# Designing a minibinder for an arginine-rich acyltransferase surface

How can a small helical protein hold on to a surface rich in arginine, lysine and proline? Positive side chains offer salt bridges, but they are flexible and well hydrated, while prolines present only small nonpolar patches. This site belongs to a phospholipid/glycerol acyltransferase domain-containing protein from unclassified Candidatus Rokubacteria. All structures and binding effects described here were computed, and none was checked by experiment.

Target sequence: MYRLVRAGCAPLLRSWFDLEVEGAEHLPASGPFILAANHHNYLDGVVLGVALPRPVSFLVMPRVYRASPFHPAFHRHIRSIPINLQRPDPGAIKRALRVLEDGGVVGIFPEGPFSREGQLVPGQPGVATIALRSGAPVVPAAIRGTFEALVGQRFHVPRRHPLAVRFGPPLHVDSPRLARATRGDREEITRRIMGQIASLLDGRANRMSEARAWR

Starting binder, 93 residues: DDFEDRLDDIMDELIDELFDELKELKKKDPKNFRKNMKEHVRGSREDFKEIIERRLPGASRRELEEIDDYIDDFIDILLDDFLDDYFDDFFDN

This is the structural model for those sequences.
Amino acid sequence: MYRLVRAGCAPLLRSWFDLEVEGAEHLPASGPFILAANHHNYLDGVVLGVALPRPVSFLVMPRVYRASPFHPAFHRHIRSIPINLQRPDPGAIKRALRVLEDGGVVGIFPEGPFSREGQLVPGQPGVATIALRSGAPVVPAAIRGTFEALVGQRFHVPRRHPLAVRFGPPLHVDSPRLARATRGDREEITRRIMGQIASLLDGRANRMSEARAWR
Amino acid sequence: DDFEDRLDDIMDELIDELFDELKELKKKDPKNFRKNMKEHVRGSREDFKEIIERRLPGASRRELEEIDDYIDDFIDILLDDFLDDYFDDFFDN
Repeated sequence: MYRLVRAGCAPLLRSWFDLEVEGAEHLPASGPFILAANHHNYLDGVVLGVALPRPVSFLVMPRVYRASPFHPAFHRHIRSIPINLQRPDPGAIKRALRVLEDGGVVGIFPEGPFSREGQLVPGQPGVATIALRSGAPVVPAAIRGTFEALVGQRFHVPRRHPLAVRFGPPLHVDSPRLARATRGDREEITRRIMGQIASLLDGRANRMSEARAWR
Repeated sequence: DDFEDRLDDIMDELIDELFDELKELKKKDPKNFRKNMKEHVRGSREDFKEIIERRLPGASRRELEEIDDYIDDFIDILLDDFLDDYFDDFFDN
């Protein structure tokens, strides 16, 4: 199912949205990793799922399902891990850890809820918990264009707008203190991940970032 | 796959009930809530095991070990990570 959905979405994203992908050389070819990206709307998961050549299990809030034109059963078919909005959700973290233990890829939007203003907001510590407990590297990713494609649109139908994804080098969070990580450790790791995403969004450090969506 | 999915579903129900119990525990003794919460969560291990084994009858020896490991990991994550990161915000509101 995942490969068929990806194969159907890829031509649309590449031709209608002019999707450009940078930094794919940073992606581990095998083994588990965490994909951490900024988040604006339901297109972000679709864009990353096409840009990444490996299946991704996304940790998503139920609000993402309601904001998309797709039926919730469709999101279950593409390997989404829903998060409880009413309480801290250790079950979602356990499911993510299981995916990583099995050698899979977990996608996380550390901001949690959608950024309503198109700006990067502080990340939540769940990404750090998963990174520390799994030992998996964190690949930061920046997504551009998805906010602009949907802002002001009715019925959640995107307008034509250039989309771009930029992957950064893997960040390893290994520490002799893994079993005893403190809240402060998790906050620092989260800030490092968000800092890498912010750097990728900025684009000033990468001369190869001439895609329309980055301008 | 079916076993892990059913285990996940059962645990989601048990965690919902646990959080309801923790909210009541806070109402009854707010001053000692952190201590009482930790004791209650640790004490829930055997209750979780009993309920899960009853709802998954005929589990193999390997599956019974998986249930034990699942519960231990889950309680560890809850106590070590979530207490520090989220519990004050969640239970103070």

The acidic binder met the target through its first and third helices. Each round made substitutions in the template, the best binder so far, and was compared with it.

## The Arg87–Pro90 stretch and its flanks

Round 1 put leucine in place of Asp16, alanine in place of Phe74 and phenylalanine in place of Leu78, giving a much poorer predicted binder. Asp16 had formed a salt bridge with target Arg87, while Phe74 rested on target Pro90 and Leu78 grazed it. The variant could not be placed reliably, so the lost charge and the reshaped nonpolar patch both remained suspects.

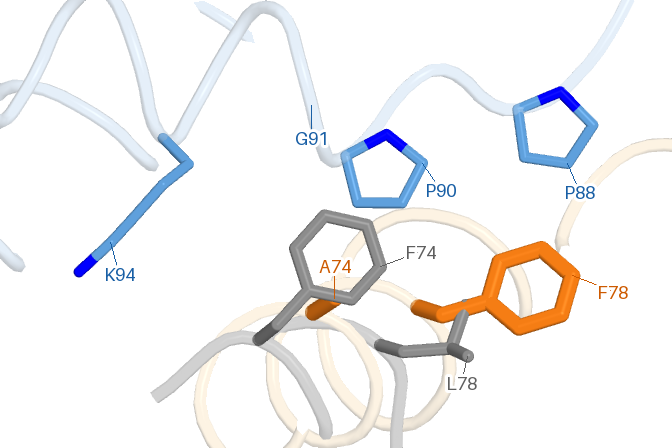
Phenylalanine for Leu78 and alanine for Phe74 near target Pro88, Pro90, Gly91 and Lys94, with old side chains gray, new ones orange and target residues blue. Throughout, dashed lines are the polar contacts of just the one model drawn; the text goes by what most predictions agree on, which may be fewer bonds.

Round 2, with lysine in place of Ile15 and valine in place of Tyr86, was strongly disfavored by the calculation. Ile15 had lain against target Arg87, and Tyr86 against target Pro88 and Pro125. No dependable complex emerged. Lysine may have been repelled by the arginine, and valine was probably too short to span the prolines.

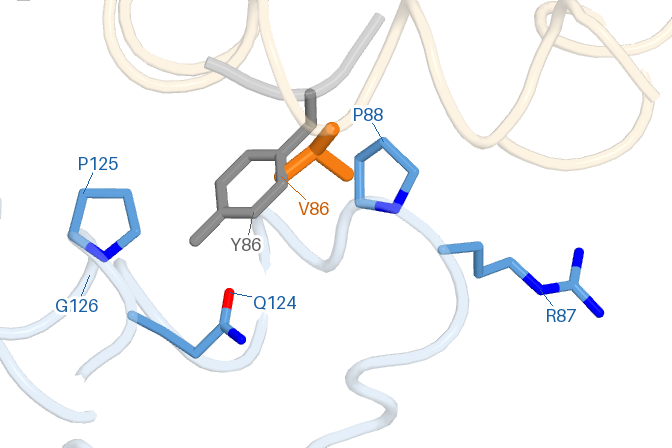
Valine for Tyr86, with target Arg87, Pro88, Gln124, Pro125 and Gly126.

With tyrosine in place of Glu4 and glutamine in place of Phe19, the modelled interaction got weaker in round 3. Glu4 had only brushed target Arg98, whereas Phe19 covered target Arg87 and Pro88. Losing that nonpolar cover seemed the likelier cause, although the variant's position was uncertain.

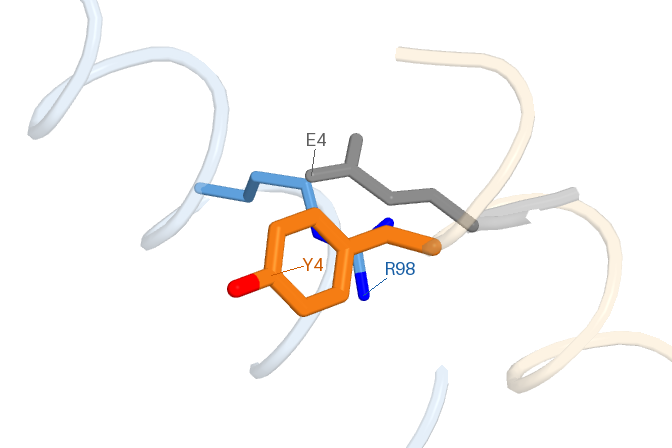
Tyrosine for Glu4 near target Arg98, with the variant overlaid on the template's pose.

Round 4 introduced tryptophan in place of Asp81 and leucine in place of Tyr86, and yielded a poorer predicted binder. Asp81 had paired with target Arg133 and Arg186. The tryptophan lay instead against target Asp89, Pro90 and Ile93, apparently crowding out part of binder Phe82's footprint. Leu86 no longer reached target Pro88 and scarcely met Pro125.

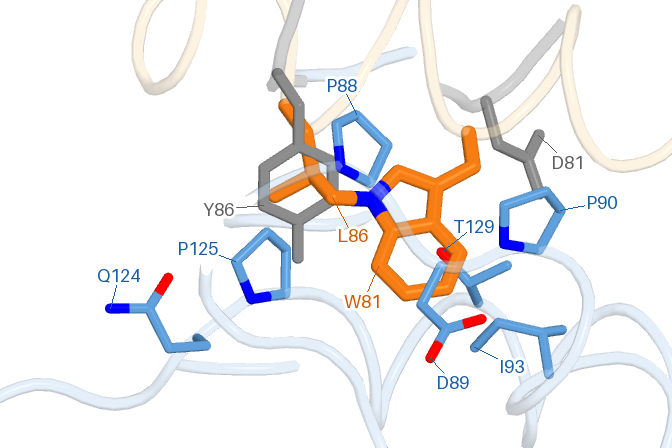
Tryptophan for Asp81 and leucine for Tyr86, with target Pro88, Asp89, Pro90, Ile93, Pro125 and Thr129.

In round 5, lysine in place of Phe19 and threonine in place of Tyr70 made the modelled interaction far weaker. The rings had leaned on the target, Phe19 on Arg87 and Pro88, and Tyr70 on Lys94. No trustworthy arrangement was found, but a positive charge beside the arginine was a plausible liability.

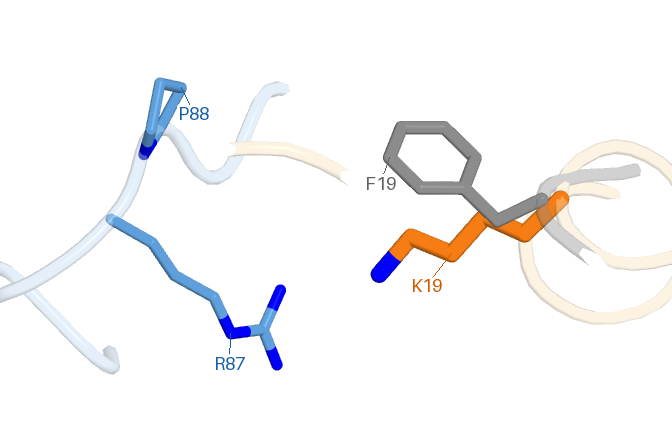
Lysine for Phe19, with target Arg87 and Pro88.

Methionine in place of Phe74 and alanine in place of Phe82 left predicted binding about the same in round 6. Met74 kept target Pro90 and added Gly91 and Lys94. Ala82 gave up the target's Pro88, Asp89, Pro90 and Ile93 and met its Arg186 instead. Gains and losses may have balanced, and the template was retained.

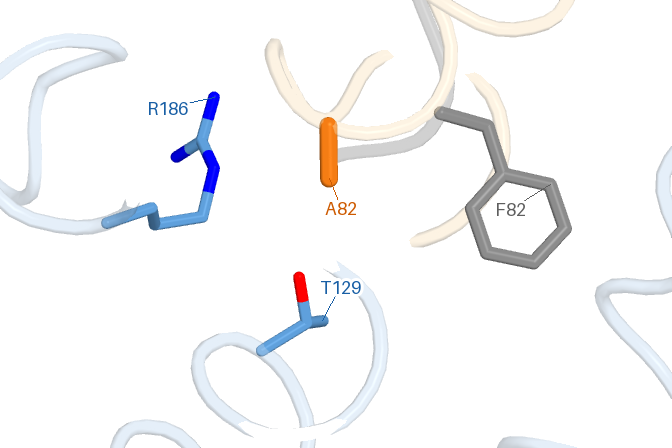
Alanine for Phe82 near target Thr129 and Arg186, with the old binder overlaid on the new pose.

Round 7 tried threonine in place of Ile15 and leucine in place of Phe19, which the calculation neither favored nor disfavored. Both still touched target Arg87, although binder residues 19 and 86 lost target Pro88. Smaller uncharged side chains seemed tolerable here, but were not carried forward.

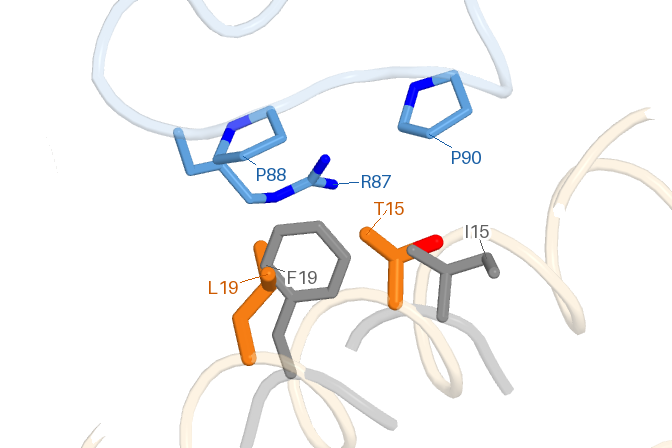
Leucine for Phe19 and threonine for Ile15, with target Arg87, Pro88 and Pro90.

Round 8 placed tryptophan at Phe48 and tyrosine at Phe90, producing a better predicted binder and a new template. Position 48, in the second helix, had no persistent target partner before or after. Binder Tyr90 lay against target Arg87 and Pro88, as the phenylalanine had. Binder Ile15 gained target Pro90 and Phe74 gained target Lys94, suggesting a closer fit, but the contacts did not reveal which substitution was responsible.

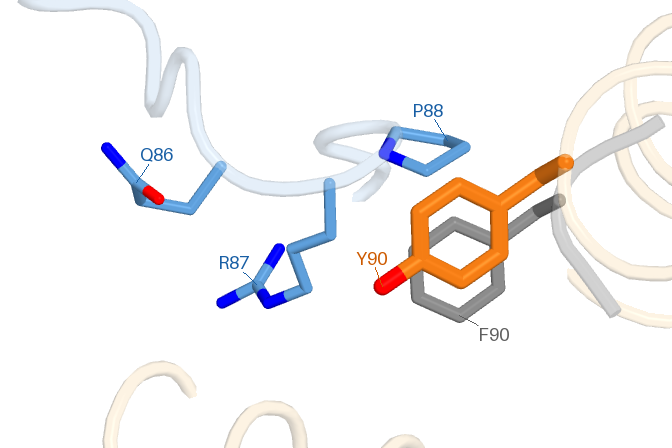
Tyrosine for binder Phe90, with target Gln86, Arg87 and Pro88.

## Along the third helix

In round 9, glutamate in place of Asp84 and asparagine in place of Asp85 were disfavored by the calculation. Both aspartates had formed salt bridges with target Arg186, and Asp84 also hydrogen-bonded to target Arg183 through backbone. Glu84 found no lasting partner, and neutral Asn85 only skimmed the region. Both the charge and its placement may have mattered.

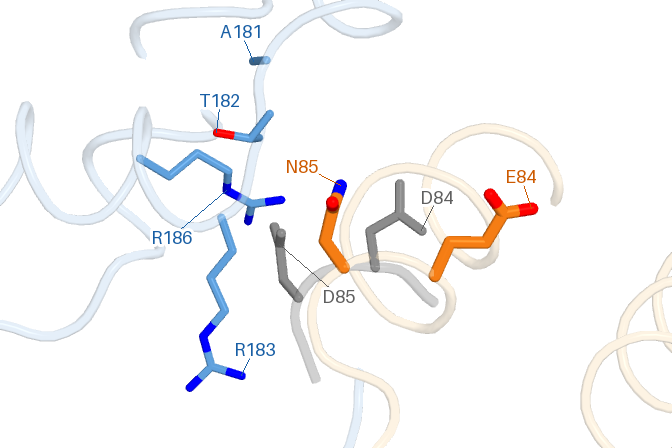
Asparagine for Asp85 and glutamate for Asp84 near target Ala181, Thr182, Arg183 and Arg186, with the old binder overlaid on the new pose.

Arginine in place of Leu78 and glutamine in place of Phe82 gave a far poorer predicted binder in round 10, without a reliable placement. Both original residues had rested on target Pro90. Since the Phe82 ring had been dispensable in round 6, the likelier trouble was adding positive charge and polarity to a nonpolar contact.

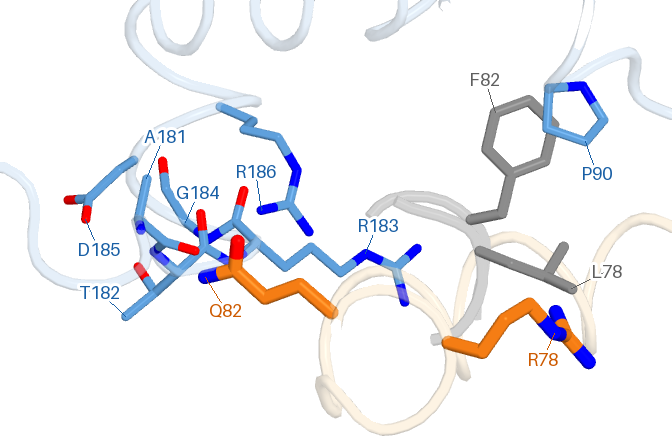
Glutamine for Phe82 and arginine for Leu78, overlaid on the template's pose, with target Pro90 and Ala181 through Arg186.

## Across both contact helices

Round 11 combined tyrosine in place of Phe19, glutamine in place of Tyr70 and valine in place of Ile71, and the modelled interaction got stronger. Tyr19 stayed against target Arg87 and hydrogen-bonded to the backbone of target Pro88, which phenylalanine's side chain cannot do. Gln70 added a hydrogen bond to target Lys94, while position 71 stayed out of the interface. Either bond could have helped, and all three substitutions entered the template.

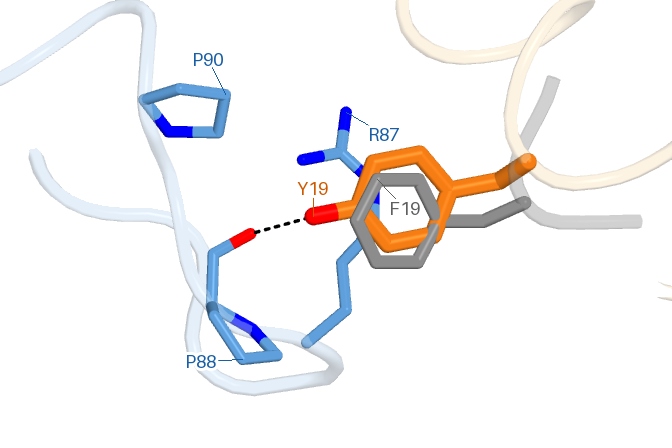
Tyrosine for Phe19, with target Arg87, Pro88 and Pro90.

With histidine in place of Asp84 and asparagine in place of Asp85, round 12 was heavily disfavored by the calculation. His84 lost the backbone hydrogen bond to target Arg183 and only grazed target Arg180. Asn85 again lost the salt bridge to target Arg186. Removing both negative charges probably cost more than removing one had in round 9.

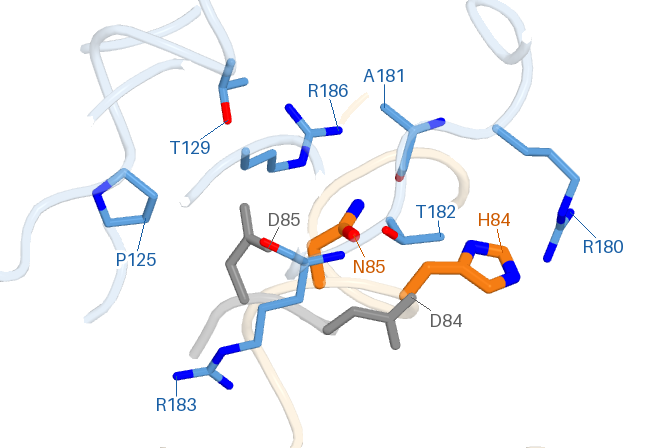
Asparagine for Asp85 and histidine for Asp84, with target Pro125, Thr129, Arg180, Arg183 and Arg186.

Round 13 brought isoleucine in place of Phe74 and asparagine in place of Asp80, a pair favored by the calculation and adopted as the template. Ile74 kept target Pro90 and Lys94, but Asn80 surrendered salt bridges to target Arg133 and Arg180, and binder Gln70 lost its hydrogen bond. Binder Ile15 and Tyr19 regained contact with target Arg87 and Pro88, respectively. Improved seating was possible, though the contacts did not clearly explain the gain.

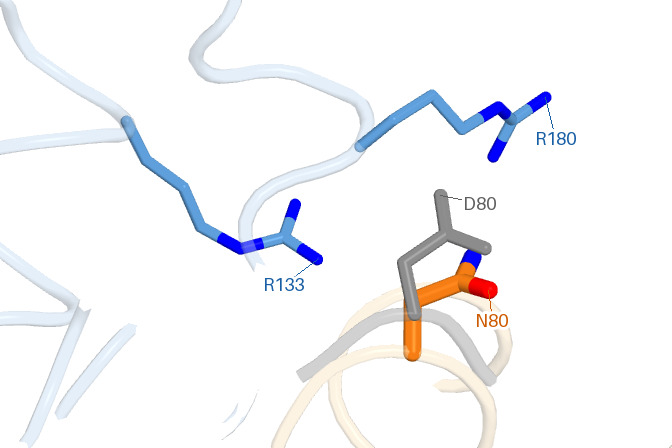
Asparagine for Asp80, with target Arg133 and Arg180.

Aspartate in place of Glu4 and proline in place of Asp84 weakened the modelled interaction in round 14. The shorter Asp4 lost a faint contact with target Arg98. Pro84 kept the backbone hydrogen bond to target Arg183, but binder Asp81 traded its backbone bond with target Arg186 for a salt bridge. Proline lacks both a charge and an amide hydrogen, and may have strained the helix.

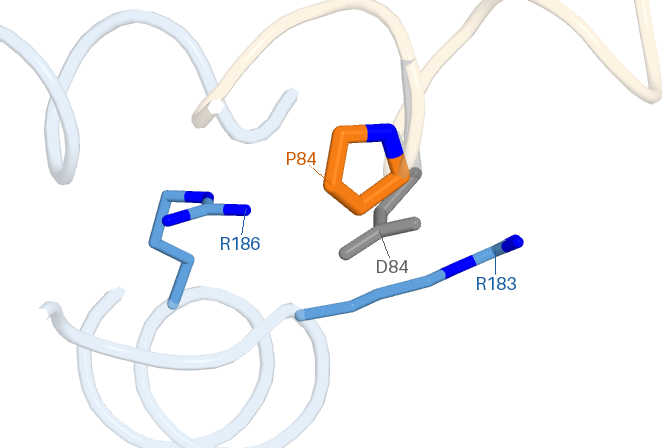
Proline for Asp84, with target Arg183 and Arg186.

Round 15 set aspartate in place of Gln70 and glutamate in place of Asn80, with essentially no change in predicted binding. Both positions had made only light contact. Asp70 now paired with target Lys94 and Arg98, and Glu80 with target Arg133, which binder Asp76 relinquished. The acids may have partly competed, and the template stood.

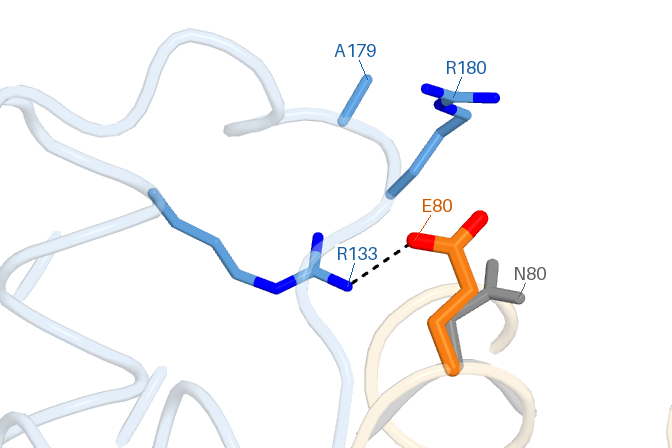
Glutamate for Asn80, with target Arg133, Ala179 and Arg180.

## The assembled interface

The round 13 design was best overall, a far better predicted binder than the start, with a confidently modelled interface. It carried Tyr19, Trp48, Gln70, Val71, Ile74, Asn80 and Tyr90.

Final binder: DDFEDRLDDIMDELIDELYDELKELKKKDPKNFRKNMKEHVRGSREDWKEIIERRLPGASRRELEEIDDQVDDIIDILLNDFLDDYFDDYFDN

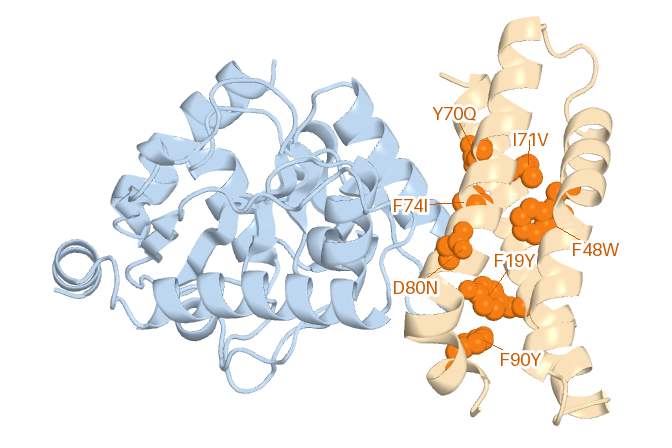
The final complex, with the target pale blue, the binder pale orange and side chains that differ from the start as orange spheres.

Because substitutions came in groups, individual preferences remain inferences. The predictions favor uncharged side chains around the target's prolines: tyrosines at binder positions 19, 86 and 90 against Pro88, and nonpolar residues at 15, 74, 77, 78 and 82 against Pro90. Positions 74 and 82 did not need to be aromatic.

Around that patch, the predictions favor keeping binder Asp81, Asp84 and Asp85 facing the target's Arg133, Arg183 and Arg186. Binder aspartates 8, 12, 16, 73 and 76 supplied further salt bridges, while extra acids at 70 and 80 brought no net gain. The calculations argue against positive charge at binder positions 15, 19 or 78, against shortening Tyr86, and against disturbing the aspartates at 81, 84 and 85.